Mutating an antibody Fv against a bacterial plasmid stabilization protein

The target is a bacterial plasmid stabilization protein: MSKYKIFETNRFLDDLEDVGSNLRKKIYNKIQNYAYPQLKINPYYGQNIKKLINYDPPTWRYRIGDYRLFYEIEQKENIIYIIAIEIRHKAY

The starting binder is an antibody Fv: VH: QVQLVQSGAEVKKPGASVKVSCKASGYTFSSYAINWMRQAPGQGLEWMGWIYLLADSTKYADKFQGRVTFTLDTSISTAYMELSRLRSDDTAVYYCARDERSGFGLVYWGQGTLVTVSS VL: DVVMTQSPLSLPVTLGQPASISCRSSQSLVRKNGIIYLHWYLQKPGQSPQLLIYKASNRASGVPDRFSGSGSGTDFTLKISRVEAEDVGVYYCMQGFKSPFTFGQGTKLEIK

Folding the sequences together gives this model.
Amino acid sequence: MSKYKIFETNRFLDDLEDVGSNLRKKIYNKIQNYAYPQLKINPYYGQNIKKLINYDPPTWRYRIGDYRLFYEIEQKENIIYIIAIEIRHKAY
Amino acid sequence: QVQLVQSGAEVKKPGASVKVSCKASGYTFSSYAINWMRQAPGQGLEWMGWIYLLADSTKYADKFQGRVTFTLDTSISTAYMELSRLRSDDTAVYYCARDERSGFGLVYWGQGTLVTVSS
Amino acid sequence: DVVMTQSPLSLPVTLGQPASISCRSSQSLVRKNGIIYLHWYLQKPGQSPQLLIYKASNRASGVPDRFSGSGSGTDFTLKISRVEAEDVGVYYCMQGFKSPFTFGQGTKLEIK
Repeated sequence: MSKYKIFETNRFLDDLEDVGSNLRKKIYNKIQNYAYPQLKINPYYGQNIKKLINYDPPTWRYRIGDYRLFYEIEQKENIIYIIAIEIRHKAY
Repeated sequence: QVQLVQSGAEVKKPGASVKVSCKASGYTFSSYAINWMRQAPGQGLEWMGWIYLLADSTKYADKFQGRVTFTLDTSISTAYMELSRLRSDDTAVYYCARDERSGFGLVYWGQGTLVTVSS
Repeated sequence: DVVMTQSPLSLPVTLGQPASISCRSSQSLVRKNGIIYLHWYLQKPGQSPQLLIYKASNRASGVPDRFSGSGSGTDFTLKISRVEAEDVGVYYCMQGFKSPFTFGQGTKLEIK
């Protein structure tokens, strides 16, 4: 039972559009199948989750393969804002 | 109180480069992207791109790709925009603005920097 | 690129009367999550642009309630219920849907 809702920001979506359609689909499928199910239950703690130091507002990172998904949490509404994605091997 | 203070006006010749600074205060600099826009005299606003330390994300509008470079100096909370091979049609007021992370638009803008390219 | 088209480009208005500005995009600005990436800015004479409306219909902090935004898809409207002297300037719509982010041509509002 998920407690949180995912809200994908325009920056995150635009980051994804910068890669080719095949690579974009692979990245997004991994995010949907691995990252989002875990984050919807507990976005604060778990495997591959790290709270970044010296960020305000508070910012977390989820590591999946060569990707890092960055997010913030709106506690009042239990919303996870996906604010950016880092793709180390964009040159594919 | 969030502030973005830009460097002063510049006069350049065609073919030169210009580097505009944007010093931020009142917030955690590395947590937000900086967008750059310009406005030619009597014309509308044009988005040039952004730079964001989080996710190592830099994007340039295709029109400026190859001529513009964005950099950050986190030690002094300052963003820079450098435009090379200047042409007379690069004469404009250049603005920096802080991008709100959850999609609320560009709330805080610098005061603008006039760059004049005289042929 | 997403093209943003404003109408009218010049808008003389009598003080106290309503004003309406149209903005049309060459493609939908709505994501499946329901978010509309359309923003409105006012640039007063000699000033930097200031945010008025974000996500089509939300007033930015400090913006009077005489300003309202509406629309979805490709057609958007900014309305001023009663124009005041301080409303003079150029109004821009901007799409934040897809890079390069683009602005409309601007609508110059003047008091006649």

Heavy and light chain residues carry the prefixes H: and L:, target residues have none, and numbering is sequential along each chain. Every structure and outcome here is a computed prediction, not a measurement.

The site includes a helix bearing N10, R11 and the acidic D14, D15, E17 and D18. Strands contribute the hydrophobic F70, Y81 and I83 and the acidic E72, E74 and E86, while a loop presents Y55 through T59. Each candidate is built on and compared with the baseline, the best design so far.

Candidate 1 carries H:A33L in CDR-H1, where alanine only grazes R11. Predicted affinity is essentially unchanged, and the mutation is not kept. Leucine packs against R11 and the light chain gains polar contacts, but lost heavy chain contacts with D14 and D15 may offset this.

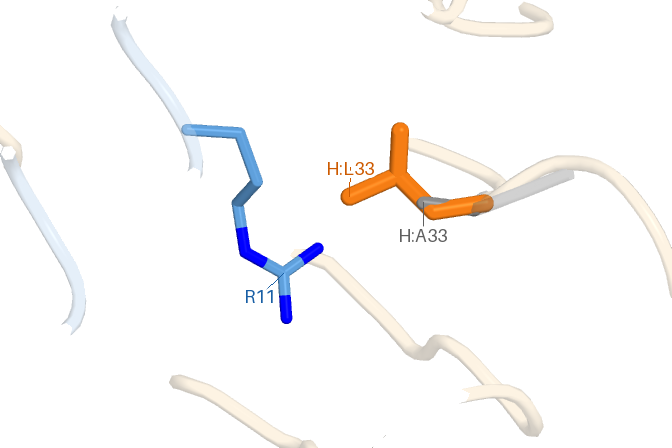
H:A33L beside R11, with the old side chain gray, the new one orange and the target blue. The close-ups each come from a single predicted structure, whose polar contacts are dashed; the text follows the consensus of the predictions, so the two can differ.

Candidate 2, H:A55K, replaces a CDR-H2 alanine resting against F70 and E86. Predicted affinity decreases sharply, and no reliable pose emerges. Lysine could in principle pair with E86, but is probably too long for this spot.

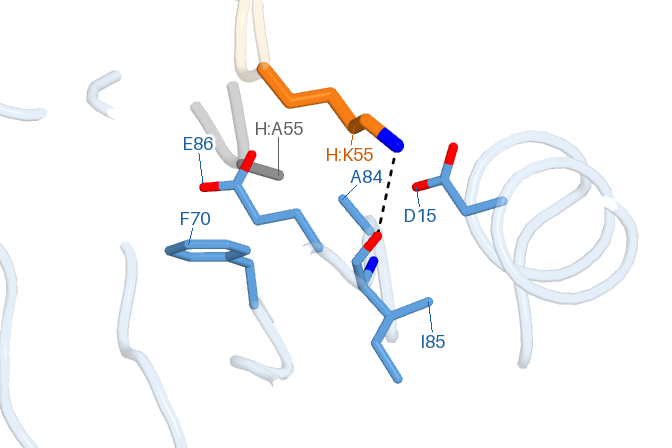
H:A55K with F70, A84 and E86.

Candidate 3 is H:R101W + L:S99A. The CDR-H3 arginine lies against P57 and I83, hydrogen bonds to T59 and forms a salt bridge with E72; the CDR-L3 serine hydrogen bonds to D14. The pair comes out far behind in the prediction. The complex cannot be modelled confidently, perhaps because both chains give up polar anchors at once.

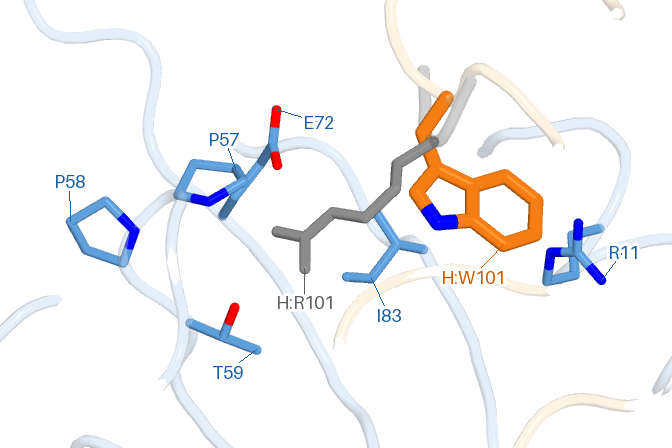
H:R101W overlaid on the baseline pose, with P57, T59, E72 and I83.

Candidate 4 combines H:L54Q + H:K59H in CDR-H2. The leucine nestles among Y55, F70 and I83, and the lysine forms salt bridges with D14 and D18. This is predicted to diminish binding greatly, and the pose becomes uncertain. Burying a polar group, removing a positive charge, or both could be responsible.

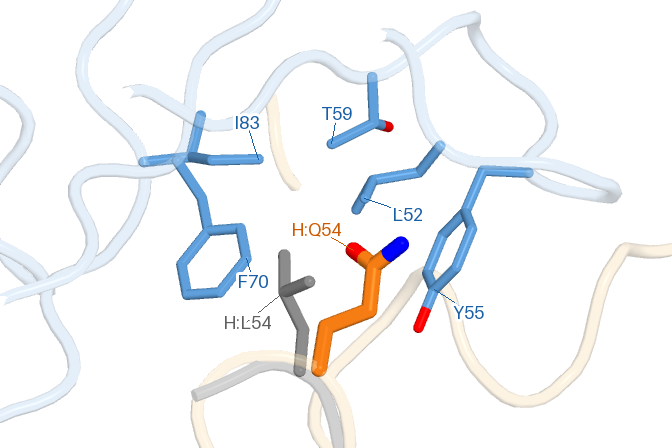
H:L54Q overlaid on the baseline pose, with Y55, F70 and I83.

Candidate 5, H:R101T, changes only the arginine that reaches P57, T59, E72 and I83. Predicted affinity decreases. Threonine merely rests against E72, apparently lacking the reach and charge to do arginine's work.

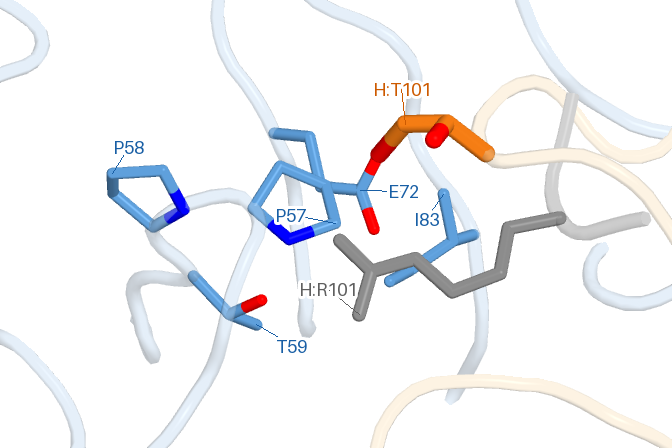
H:R101T with P57, T59, E72 and I83.

Candidate 6 tries H:S31Y in CDR-H1, where serine hydrogen bonds to the backbone of D56. It falls far behind in the prediction, with no dependable placement on the target. A bulky ring probably cannot fit where the small serine approaches the loop.

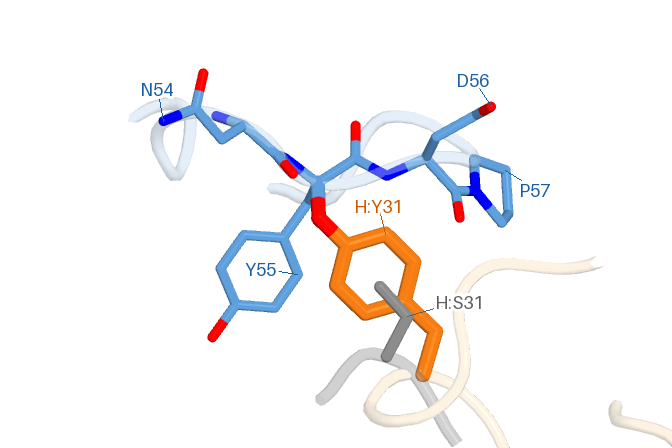
H:S31Y with Y55, D56 and P57.

Candidate 7, H:K59E, reverses the charge that pairs with D14 and D18. Predicted affinity drops steeply. There is no trustworthy pose to inspect, but repulsion between glutamate and the acidic helix is a likely cause.

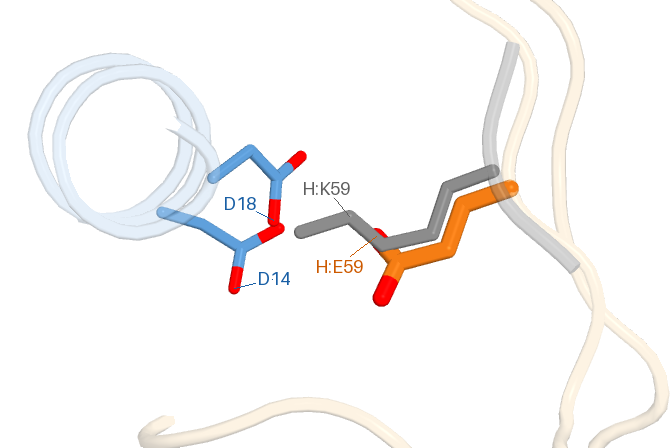
H:K59E with D14 and D18.

Candidate 8 introduces H:L53Q at a CDR-H2 position with no consistent target contact. It is predicted to boost binding and becomes the baseline. Glutamine only brushes Y55, and the hydrogen bond from H:S57 to D15 is lost, so the contacts do not explain the gain.

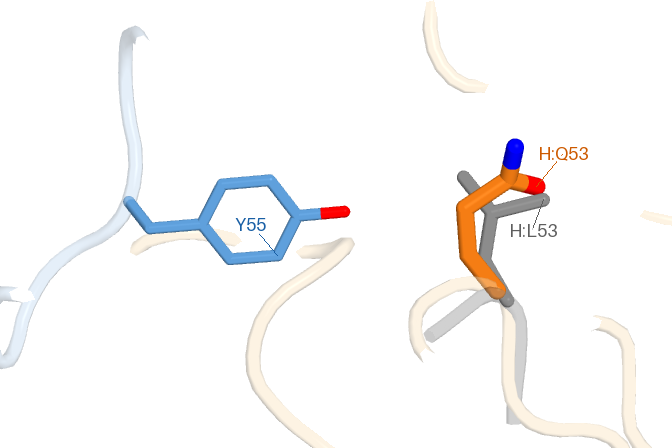
H:L53Q with Y55.

Candidate 9 is H:T58A + L:R31D. The threonine has no steady partner on the target, whereas the CDR-L1 arginine hydrogen bonds to N10, touches L13 and forms a salt bridge with E17. Predicted affinity decreases. H:A58 also stays out of contact, and L:D31 only skims E8. New contacts from L:K32 and L:N33 evidently do not compensate. Reversing a charge near the acidic helix is the likelier cause, though neither mutation is tested alone.

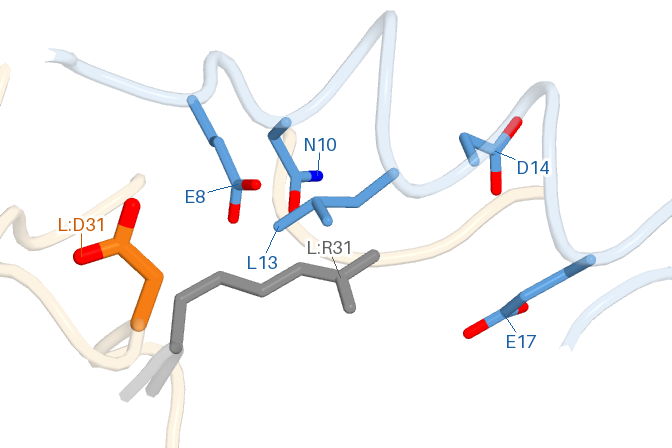
L:R31D with E8, N10, L13 and E17.

Candidate 10, H:S102R, replaces a CDR-H3 serine that lightly touches F7 and T9 in the baseline. It comes out ahead in the prediction and is carried forward with H:L53Q. Arginine lies along E72, E74 and Y81 and forms a salt bridge with E72. Both its reach and its charge plausibly suit this acidic and aromatic patch.

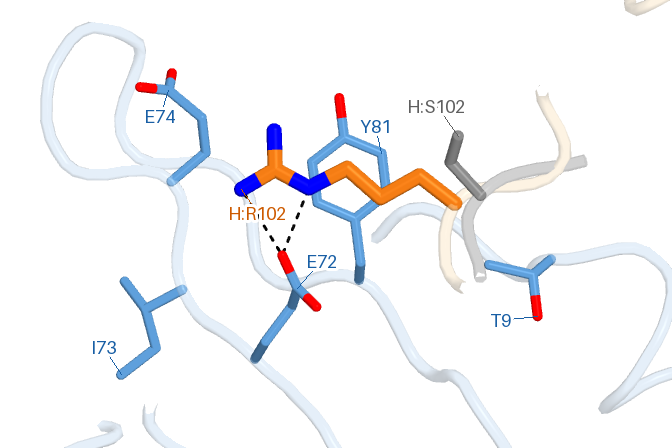
H:S102R with E72, E74 and Y81.

Candidate 11 pairs H:R102Y + L:N33I, replacing that arginine on E72, E74 and Y81 and an asparagine that grazes F7 and E8. The combination is predicted to diminish binding. Tyrosine contacts T9, Y81 and I83 and hydrogen bonds to E72, while isoleucine settles against F7. Added packing thus guarantees nothing, and the loss cannot be assigned to either mutation.

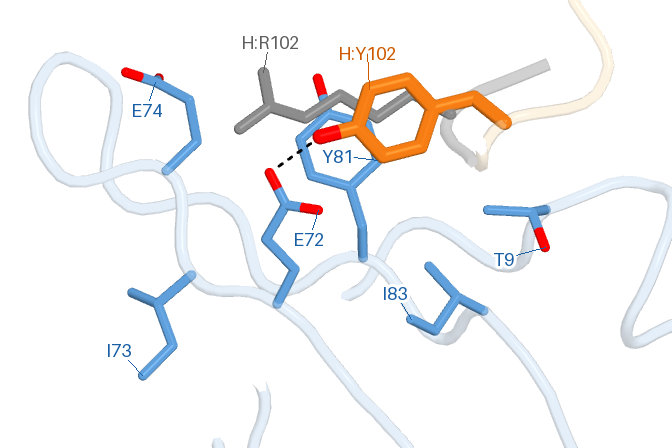
H:R102Y with T9, E72, Y81 and I83.

Candidate 12, H:T28S, trims a CDR-H1 threonine that leans on D56. Predicted affinity holds about level, so the baseline stays. Serine keeps that contact and adds a hydrogen bond to the backbone of N54, suggesting that either small hydroxyl residue serves.

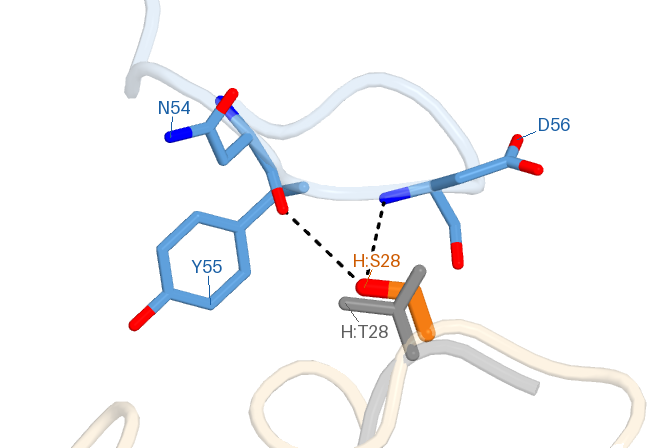
H:T28S with N54 and D56.

Candidate 13 carries H:W50H in CDR-H2, where tryptophan covers R11 and D14. The prediction is roughly a tie, and tryptophan is retained. Histidine hydrogen bonds to R11 and H:K59 gains a salt bridge with D15, while H:A55 loses F70. The new polar contacts may simply balance the lost packing.

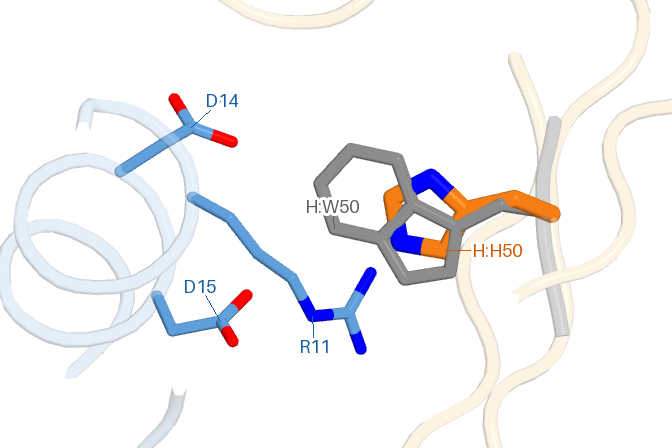
H:W50H with R11, D14 and D15.

Candidate 14, H:A55I, enlarges the alanine against F70 and E86. It comes out behind in the prediction. Isoleucine keeps both contacts and adds A84, but neighboring H:L54 loses touch with T59. Together with the lysine result, this suggests room for only a small side chain.

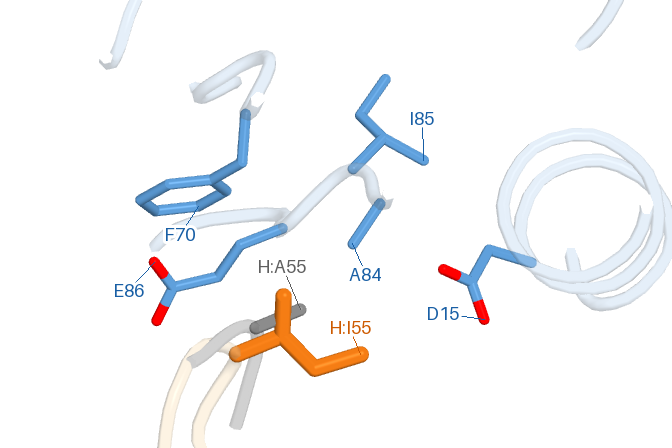
H:A55I with F70, A84 and E86.

Candidate 15, H:R102L, replaces the arginine spanning E72, E74 and Y81. Predicted affinity barely moves, and arginine stays. Leucine contacts only Y81, and H:R101 loses I83. The salt bridge at this position therefore looks dispensable, and packing against Y81 may matter more than charge.

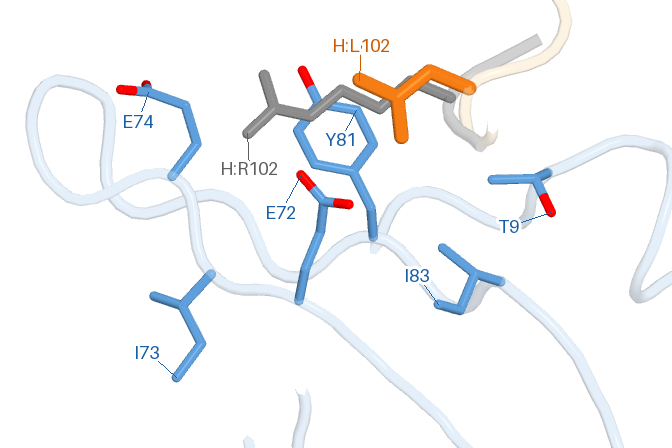
H:R102L with E72, E74 and Y81.

Candidate 16 is H:Y52H + H:S57M in CDR-H2. The tyrosine lies against R11, and the serine scarcely reaches D15. Predicted affinity decreases greatly. Histidine makes no lasting contact, while methionine presses on D15. Uncovering R11 or placing a nonpolar group against an acid could each be costly, and the pair does not separate them.

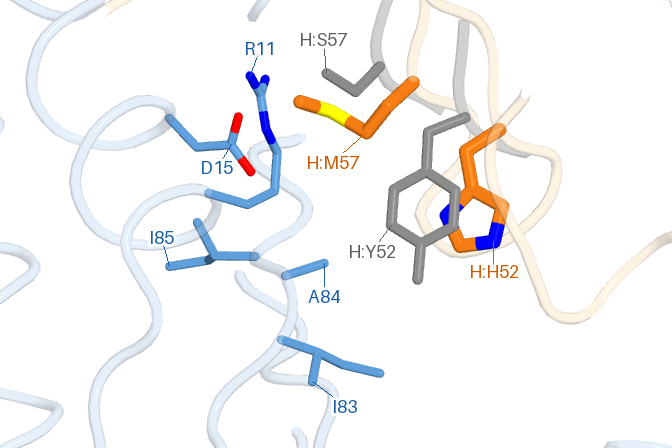
H:Y52H + H:S57M with R11 and D15.

Candidate 17 applies H:R101W alone to the arginine contacting P57, T59, E72 and I83. It is predicted to diminish binding. Tryptophan touches and hydrogen bonds to E72 only; H:R102 loses its packing with E72 and E74, and H:L54 with T59. Like threonine, the broad ring seems unable to stand in for a long, flexible, charged side chain.

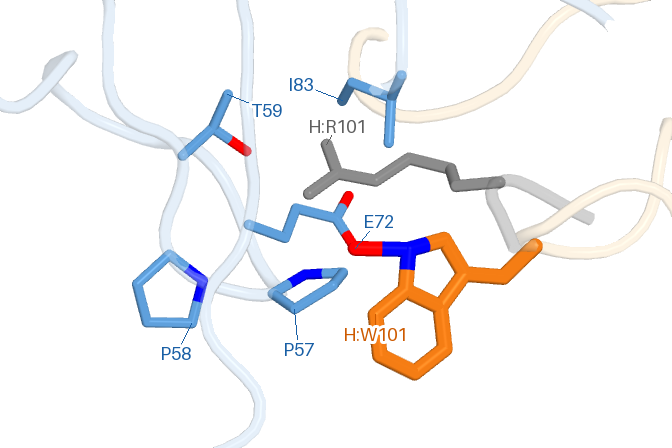
H:R101W with P57, T59, E72 and I83.

Candidate 18 combines H:Y52F + H:G105I. The tyrosine rests on R11, and the CDR-H3 glycine has no regular target contact. Predicted affinity increases, and both mutations are kept. Phenylalanine preserves the packing against R11, while isoleucine also stays off the target, so the contacts offer no clear explanation. Shedding the hydroxyl or stiffening CDR-H3 might help, but neither mutation can be credited alone.

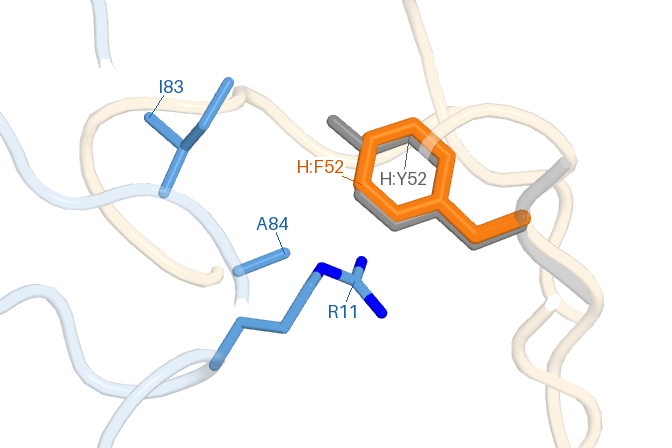
H:Y52F with R11, I83 and A84.

The best design overall carries H:Y52F + H:L53Q + H:S102R + H:G105I. It comes out far ahead of the start in the prediction, with a confidently modelled interface.

Its sequence is: VH: QVQLVQSGAEVKKPGASVKVSCKASGYTFSSYAINWMRQAPGQGLEWMGWIFQLADSTKYADKFQGRVTFTLDTSISTAYMELSRLRSDDTAVYYCARDERRGFILVYWGQGTLVTVSS VL: DVVMTQSPLSLPVTLGQPASISCRSSQSLVRKNGIIYLHWYLQKPGQSPQLLIYKASNRASGVPDRFSGSGSGTDFTLKISRVEAEDVGVYYCMQGFKSPFTFGQGTKLEIK

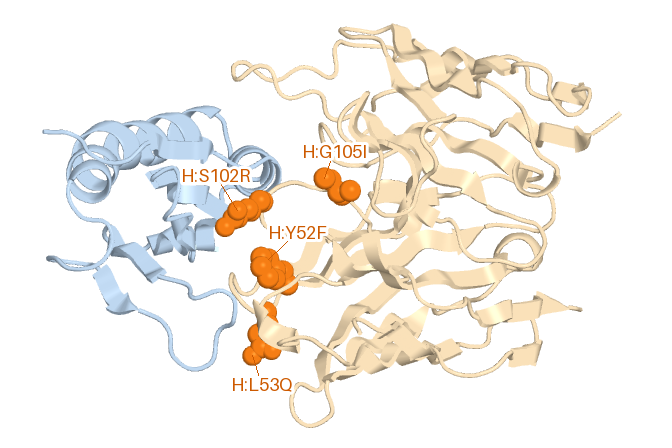
The final complex, with the target pale blue, the binder pale orange and the mutated side chains as orange spheres.

Against this target, the predictions favor long, positive side chains facing the acids: H:K59 at D14 and D18, H:R101 at E72, and probably L:R31 beside the helix. They favor enclosing R11 with the acidic H:D99 and a phenylalanine or tyrosine at H:52, with tryptophan or histidine serving at H:50. H:102 does well with arginine or leucine reaching Y81. H:L54 supplies hydrophobic packing among Y55, F70 and I83, and CDR-L3 hydrogen bonds to N10 and D14, although no single mutation tests those contributions.

The predictions also favor small residues at the close approaches, H:S31 and H:A55, and they reward attention to positions with little direct contact, such as H:Q53. They argue against bulk at those close approaches, acids facing the acidic helix, and trading H:R101 for a short or aromatic side chain.